User: The target is Plasmodium RESA N-terminal domain-containing protein, from Thermoprotei, and the binder is a nanobody.
Target sequence: MSNTGDCLDHYIKAVDEGGSHVDSEPEKTLETLYKVFEEIIKILAYHHNVEDVMSRVEFFGEWSIEDLTNTINQLSEVYGEEIILLWDDILAFYTLNEKDPSKIKEMLDLFKIFLIKISSEICREK
Starting nanobody: QVQLQESGGGLVQPGGSLRLSCAASGTDSRSNLMGWYRQAPGKERELVASINSRGRAYYAESVEGRFTISRDNVKNTLYLQMNSLKPEDTAMYYCRDITFDSWGQGTQVTVSS

The two are predicted to dock like this:
Amino acid sequence: MSNTGDCLDHYIKAVDEGGSHVDSEPEKTLETLYKVFEEIIKILAYHHNVEDVMSRVEFFGEWSIEDLTNTINQLSEVYGEEIILLWDDILAFYTLNEKDPSKIKEMLDLFKIFLIKISSEICREK
Amino acid sequence: QVQLQESGGGLVQPGGSLRLSCAASGTDSRSNLMGWYRQAPGKERELVASINSRGRAYYAESVEGRFTISRDNVKNTLYLQMNSLKPEDTAMYYCRDITFDSWGQGTQVTVSS
């Protein structure tokens, strides 16, 4: 599972790269944030053994939007409302195709802080 | 499976107001992002407002300050209060559960002198 020193580093780097382009390519930044968040949800589901979702995904071989949402709801018992608020913002801006770089960057900064925090927690099992 | 039903559309003069409702059934208290879309003749369907399960609202620039989205999680009902209506707001308005990708049938809003 998470047994190396670069556990979430490439996701954090991807968010940073998205941030460097937010002024010129806000749609691409939003797509990156959405994709990274999806992957983080899956990683956290495995780490916290979200049994009902993982059993369904194992049986069907794929994640649905419902699976991701159910996972976030269960993970909020561990991480509190922060993970729900991050997901809501990313999904809302992505579906609106938000263009305002300052709104996107504010959300991106909060997401990055969250990624660093969970990396220090789940990647310590070396 | 969520089923959505819109109501409250109609004919209104410019500057007038309408309140749309969307009743949701087949789901209970799941966290989701709900939204209102609109489609004018010959144009693509566009998101005009969305609201999360905590009541935080997000608006397209074209309606910000004039439209207010709200939700009642006890009644499982989504609302769109539309004020200062303009002819360019004329469209079929659709309720959507964005998280679970479910759509209502639409309700017509016509803003005409």
Structures and binding outcomes here are all computed from modelled complexes, not measured. The first mutant is S31G, in CDR1. What does S31 do in the parent, and what happens without its side chain?

Expert: In the parent, the binder's S31 hydrogen-bonds to the target's N73. The mutation is expected to hurt badly, so the parent stays. The model finds no reliable placement for the mutant, so G31's contacts can't be read. Glycine has no side chain to make that hydrogen bond, which probably contributes.

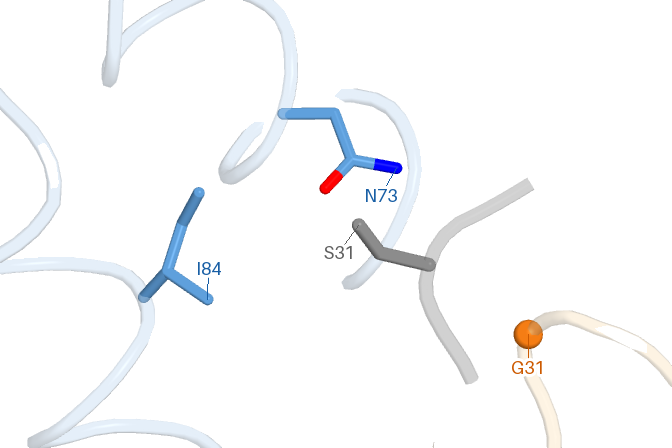
S31G on the binder, near target residues N73 and I84, with the old side chain gray, the new one orange and the target blue. Throughout, dashed lines are the polar contacts of just the one model drawn; a bond that most other predictions lack is treated as absent in the text.

User: Next, a double mutant in CDR2 of the same parent: R54T/Y58L. What do those two residues touch?

Expert: The binder's R54 packs against the target's E81 and forms a salt bridge with it. Y58 hydrogen-bonds to D89 and packs on D89, A92 and F93. Together, the mutations are expected to hurt badly, and the parent is kept. The predicted pose is too uncertain to show new contacts. Threonine can't carry arginine's charge and leucine lacks tyrosine's aromatic ring, but the pair doesn't show which loss matters more.

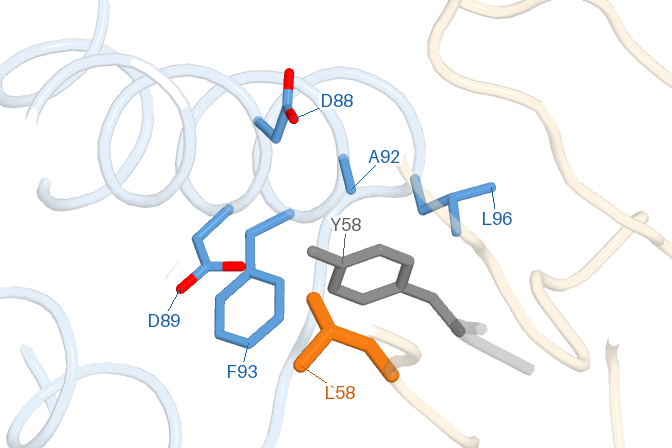
Y58L on the binder, with target residues D88, D89, A92, F93 and L96.

User: Now S31Y/I98W, which puts a large aromatic in CDR1 and another in CDR3.

Expert: S31 is the residue bonded to the target's N73, while the binder's I98 only grazes L91 and T95. This mutant is expected to be much worse than the parent, which is retained. Its placement on the target is unreliable, so neither aromatic has contacts worth interpreting. Both new side chains are far bulkier than the old ones, and crowding is a plausible cause, though the blame can't be divided.

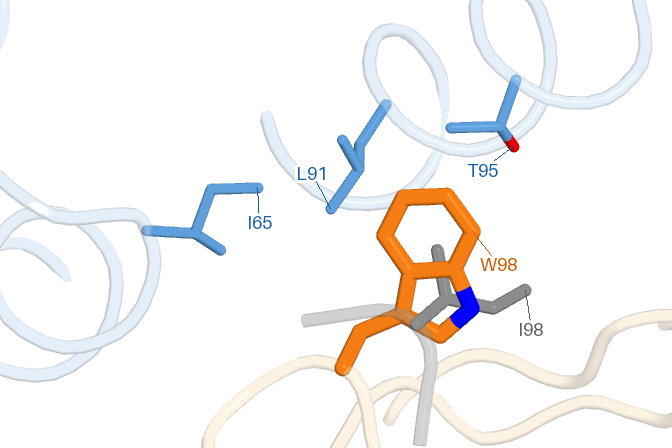
I98W on the binder, beside target residues I65, L91 and T95.

User: What about Y58G alone?

Expert: This removes the whole side chain that packs on the target's D89, A92 and F93 and bonds to D89. It is expected to hurt badly, and the parent doesn't change. No dependable pose emerges for G58. Here a single mutation carries the result, which suggests that the interface needs a substantial side chain at 58.

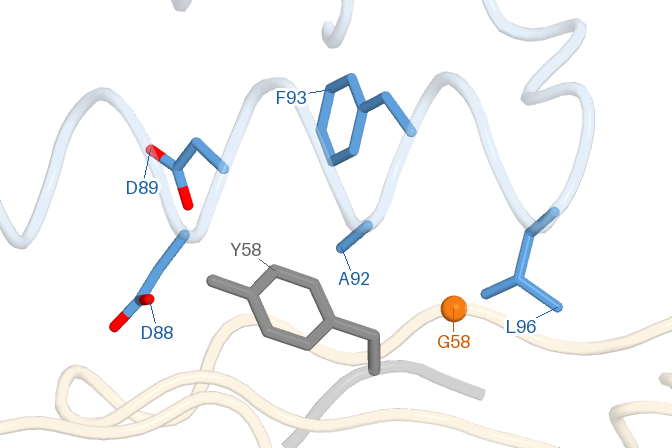
Y58G on the binder, with target residues D88, D89, A92, F93 and L96.

User: Back to position 31, with S31D. Aspartate is still small and polar, so can it replace serine's bond to N73?

Expert: The mutation is expected to hurt, though less severely than S31G, and the parent stays. D31 keeps no stable contact with the target, so the bond to N73 is gone. The target surface nearby is rich in acids, including E77, E81 and D88, so repulsion of the new negative charge is a likely reason.

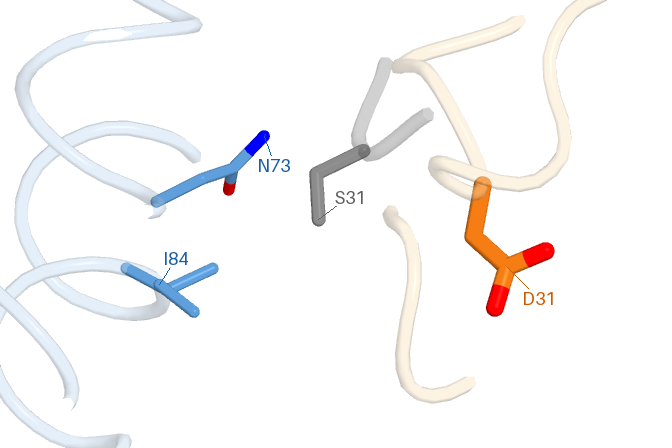
S31D on the binder, near target residues N73 and I84.

User: Then L33I, a swap between two greasy residues of the same size. What does L33 touch?

Expert: The binder's L33, in CDR1, packs on the target's L91 and A92. Despite the similarity, L33I is expected to hurt badly, and the parent is unchanged. The model has no trustworthy pose for it. Size and greasiness barely differ, so the side chain's shape may matter here, but the contacts can't confirm that.

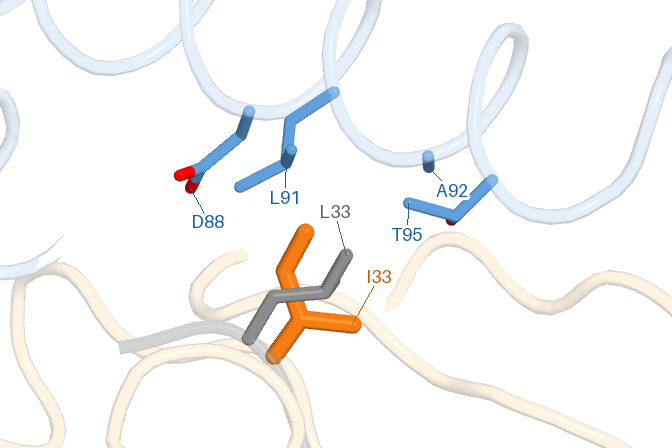
L33I on the binder, facing target residues D88, L91, A92 and T95.

User: And S31E/R54Y, which adds an acid at 31 and removes a positive charge at 54?

Expert: It replaces the serine bonded to the target's N73 and the arginine paired with E81. The double mutant is expected to hurt, so it isn't carried forward. E31 makes no lasting contact, while Y54 packs on the target's E81 and L85. Packing at 54 therefore survives without the salt bridge. An added acid facing an acidic surface is a reasonable suspect, but the two mutations aren't separated.

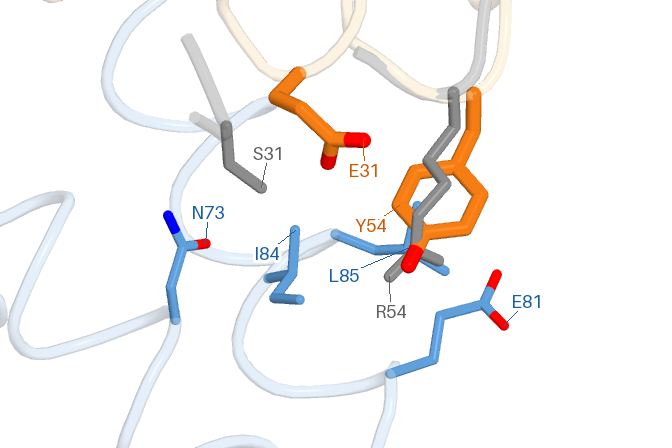
S31E/R54Y on the binder, with target residues N73, E81, I84 and L85.

User: Next is Y58F/F100R. One mutation removes a hydroxyl in CDR2, and the other turns an aromatic into a positive charge in CDR3.

Expert: Y58 bonds to the target's D89 and packs on D89, A92 and F93; F100 packs on E66 and T69. The pair is expected to help, and it becomes the new parent. F58 keeps all of Y58's packing but loses the hydrogen bond. R100 packs on the target's E66 and bonds to N70. Elsewhere, S31 gains bonds to N73, through its backbone, and to D88, while N32's backbone also bonds to D88. A positive side chain beside acidic E66 is a sensible match, although the gain belongs to the pair.

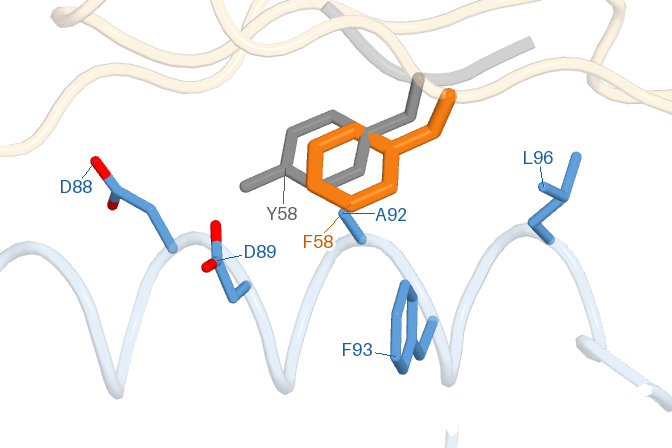
Y58F on the binder, with target residues D88, D89, A92, F93 and L96.

User: On that new parent, N52R. What is N52 doing now?

Expert: The binder's N52, in CDR2, hydrogen-bonds to the target's D89. Replacing it is expected to hurt badly, so the parent with F58 and R100 remains. Yet R52 looks well connected: it packs on the target's L85 and D88 and forms a salt bridge with D89. N32's backbone bond to D88 disappears, but that alone hardly accounts for so large a drop. The contacts leave this result largely unexplained.

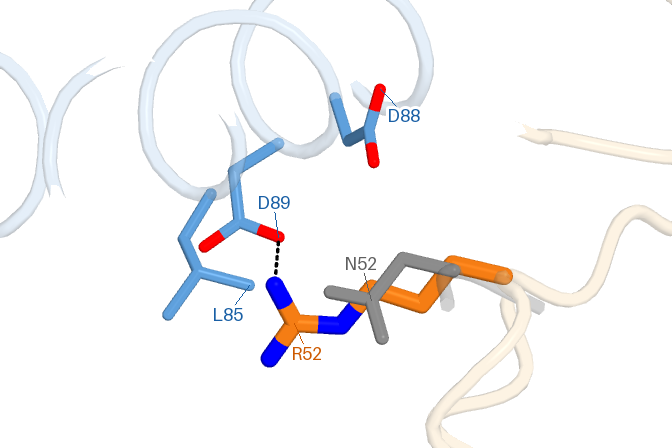
N52R on the binder, with target residues L85, D88 and D89.

User: Is the neighbouring arginine at 56 more replaceable? The mutant is R56S.

Expert: R56 forms a salt bridge with the target's D89. R56S is expected to hurt badly, and the parent holds. No credible pose is found for S56. Serine is short and uncharged, so it can't replace that salt bridge, which is the likeliest reason.

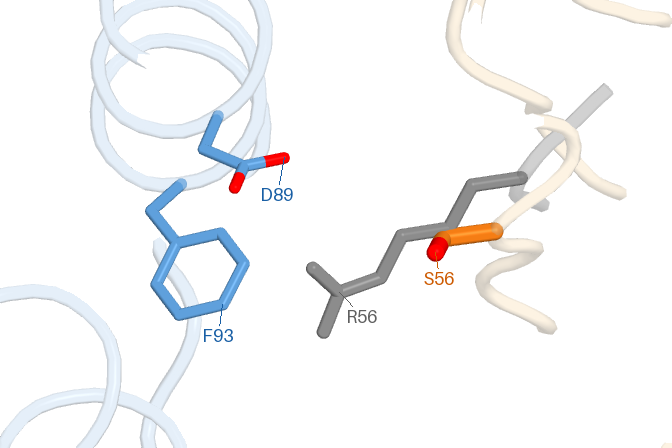
R56S on the binder, near target residues D89 and F93.

User: Now T99S in CDR3, which removes just one methyl group.

Expert: T99 packs on the target's T69 and bonds to it through its own backbone. The small trim is expected to help, and T99S joins F58 and R100 in the new parent. S99 keeps both contacts, while N32's backbone loses its bond to D88. Nothing in the contacts explains the gain; a slightly easier fit for the smaller side chain is only a possibility.

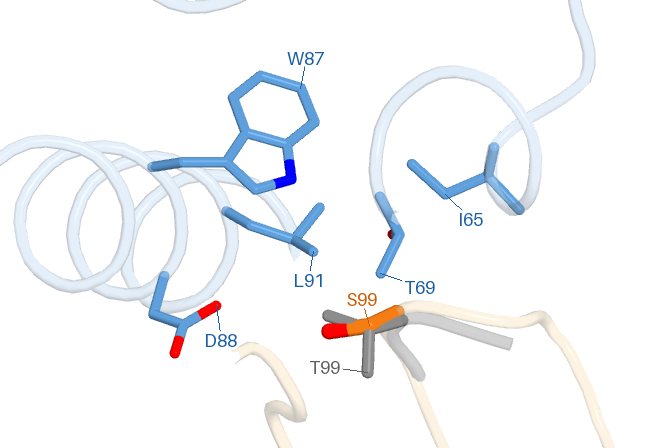
T99S on the binder, with target residues I65, T69, W87, D88 and L91.

User: N52R returns on this parent, now with S53K beside it. What do the old residues touch?

Expert: N52 packs on the target's D88 and bonds to D89, while S53 only brushes L85 and D88. This time the mutant is expected to help, and R52 and K53 enter the parent. R52 packs on D88 and forms a salt bridge with D89; K53 has no settled contact. The binder's R30 gains bonds to N73, through its backbone, and to S76, while D28's bond to N73 and R54's packing on L85 are lost. Added positive charge suits this acidic surface. Still, N52R alone did badly on an earlier parent, and both S53K and T99S differ here, so the source of the reversal is unclear.

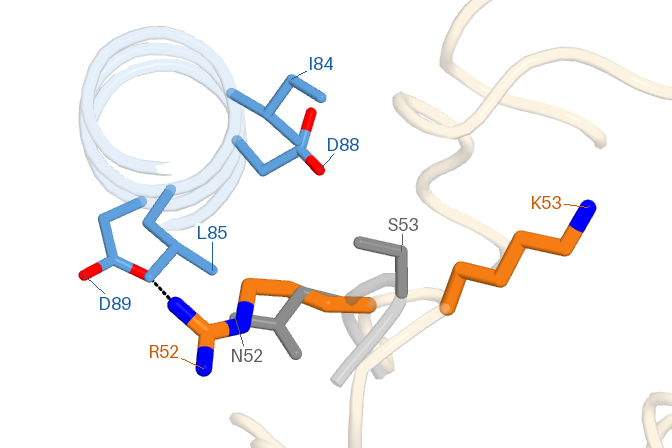
N52R/S53K on the binder, with target residues I84, L85, D88 and D89.

User: What if a larger aromatic goes in at 33 and the charge at 100 goes away: L33W/R100M?

Expert: L33 packs on the target's L91 and A92, and R100 now packs on E66 and forms a salt bridge with it. Changing both is expected to hurt badly, leaving the parent in place. The mutant's pose is too doubtful to interpret. Tryptophan is much bulkier than leucine, and methionine can't form a salt bridge; either could contribute.

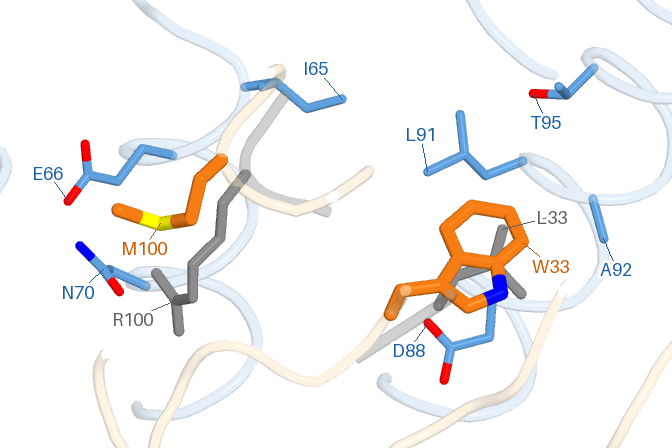
L33W/R100M on the binder, with target residues I65, E66, N70, D88, L91, A92 and T95.

User: R54 has only been changed alongside other residues so far. What does R54G do by itself?

Expert: In this parent R54 forms a salt bridge with the target's E81. Losing it is expected to make little difference, so the parent isn't replaced. G54 has no firm contact, and R30 loses its bonds to N73 and S76 and a salt bridge with E77. In exchange, R52 packs on L85 and K53 on E81. Those neighbouring positive residues may compensate for the lost arginine.

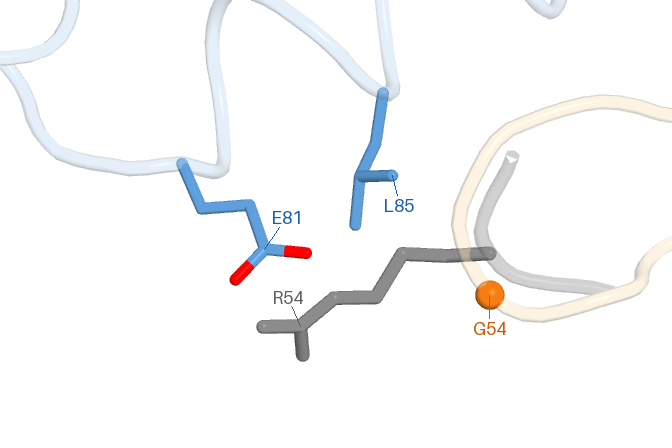
R54G on the binder, near target residues E81 and L85.

User: Another aromatic at 33: L33F/Y59S. Does Y59 matter too?

Expert: L33 has its usual packing on the target's L91 and A92, whereas Y59 has only a marginal contact with L96. The double mutant is expected to be far worse, and the parent stands. Again the model can't place it dependably. Phenylalanine's bulkier ring may fit poorly where leucine sits, but the Y59S change keeps that from being a clean test.

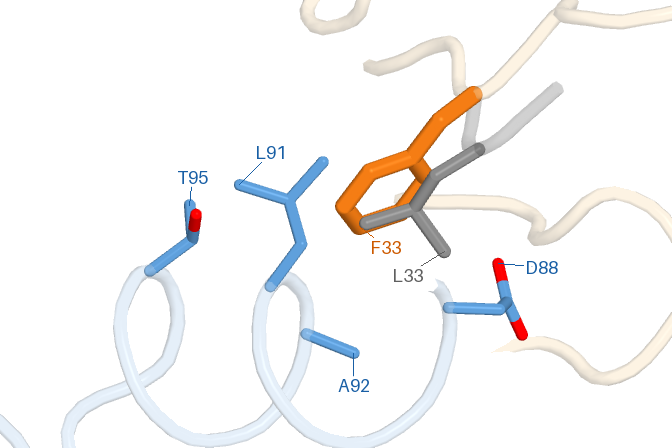
L33F on the binder, facing target residues D88, L91, A92 and T95.

User: And R56D/D101G, which reverses the charge at 56?

Expert: R56 pairs with the target's D89, and D101 makes only a slight contact with I65. Together the changes are expected to hurt badly, so they are dropped. D56 holds no steady contact, G101 still just grazes I65, and F58 stops packing on D89. An aspartate facing D89 should repel it, a likely reason for the drop, though D101G can't be excluded.

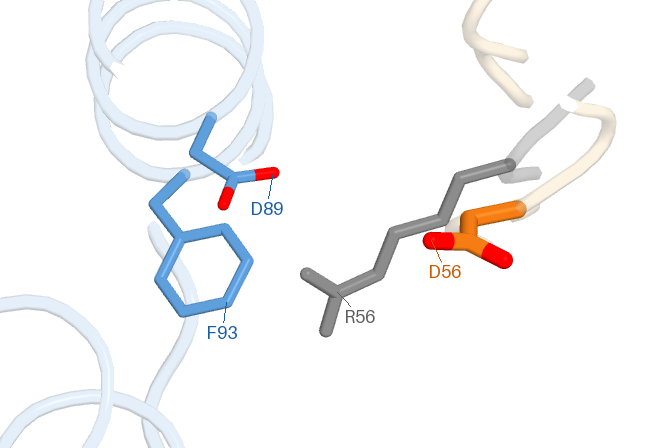
R56D on the binder, with target residues D89 and F93.

User: What about L33S, a small polar residue at 33 with nothing else changed?

Expert: It replaces the leucine that packs on the target's L91 and A92. The mutation is expected to hurt badly, and the parent is retained. S33 has no pose reliable enough to read. Serine is smaller and more polar, so it probably can't fill leucine's role against those greasy residues.

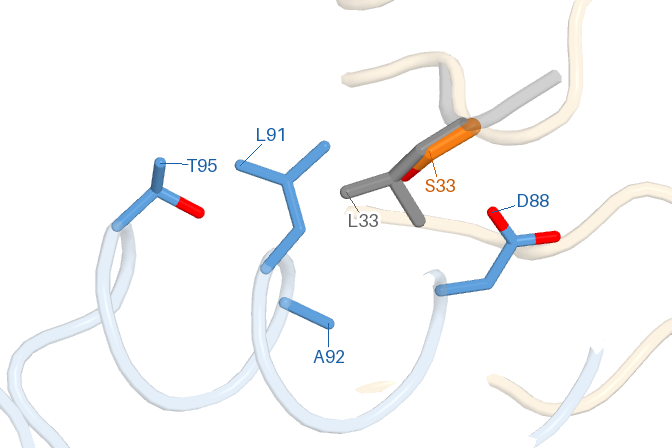
L33S on the binder, laid onto the earlier design's pose, with target residues D88, L91, A92 and T95.

User: Which design is best overall, then?

Expert: It is the parent carrying N52R, S53K, Y58F, T99S and F100R, and it is expected to be far better than the starting nanobody.
Final nanobody: QVQLQESGGGLVQPGGSLRLSCAASGTDSRSNLMGWYRQAPGKERELVASIRKRGRAFYAESVEGRFTISRDNVKNTLYLQMNSLKPEDTAMYYCRDISRDSWGQGTQVTVSS

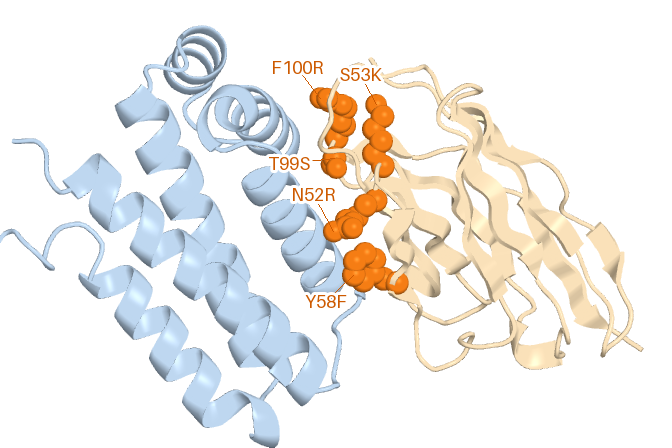
The whole final complex, with the target pale blue, the binder pale orange and the side chains that differ from the start as orange spheres.

User: What do the predictions say this target wants from a binder?

Expert: They favor a greasy centre surrounded by positive charge. At 33, keep leucine against the target's L91 and A92: isoleucine and serine each fail alone, and tryptophan and phenylalanine fail in pairs. At 58, keep an aromatic ring over D89, A92 and F93. Glycine fails there, while phenylalanine appears in an improved pair, so tyrosine's hydroxyl seems dispensable.

Around that centre, the target's acids favor arginines. R56 pairs with D89, and both replacements tried are expected to hurt badly, although one came with a second change. R100 pairs with E66, and R52 with D89, but R52 helped only in the later background with K53. R54 pairs with E81 yet looks replaceable once R52 and K53 are present.

At 31, keep the small, uncharged serine. Glycine and aspartate each hurt alone, and glutamate and tyrosine did so in pairs. At 99, serine is favored over threonine, for reasons the contacts don't show.

Avoid adding acids against this acidic surface, emptying positions 33 or 58, or assuming that a new salt bridge guarantees a gain: N52R alone formed one and was still expected to hurt badly.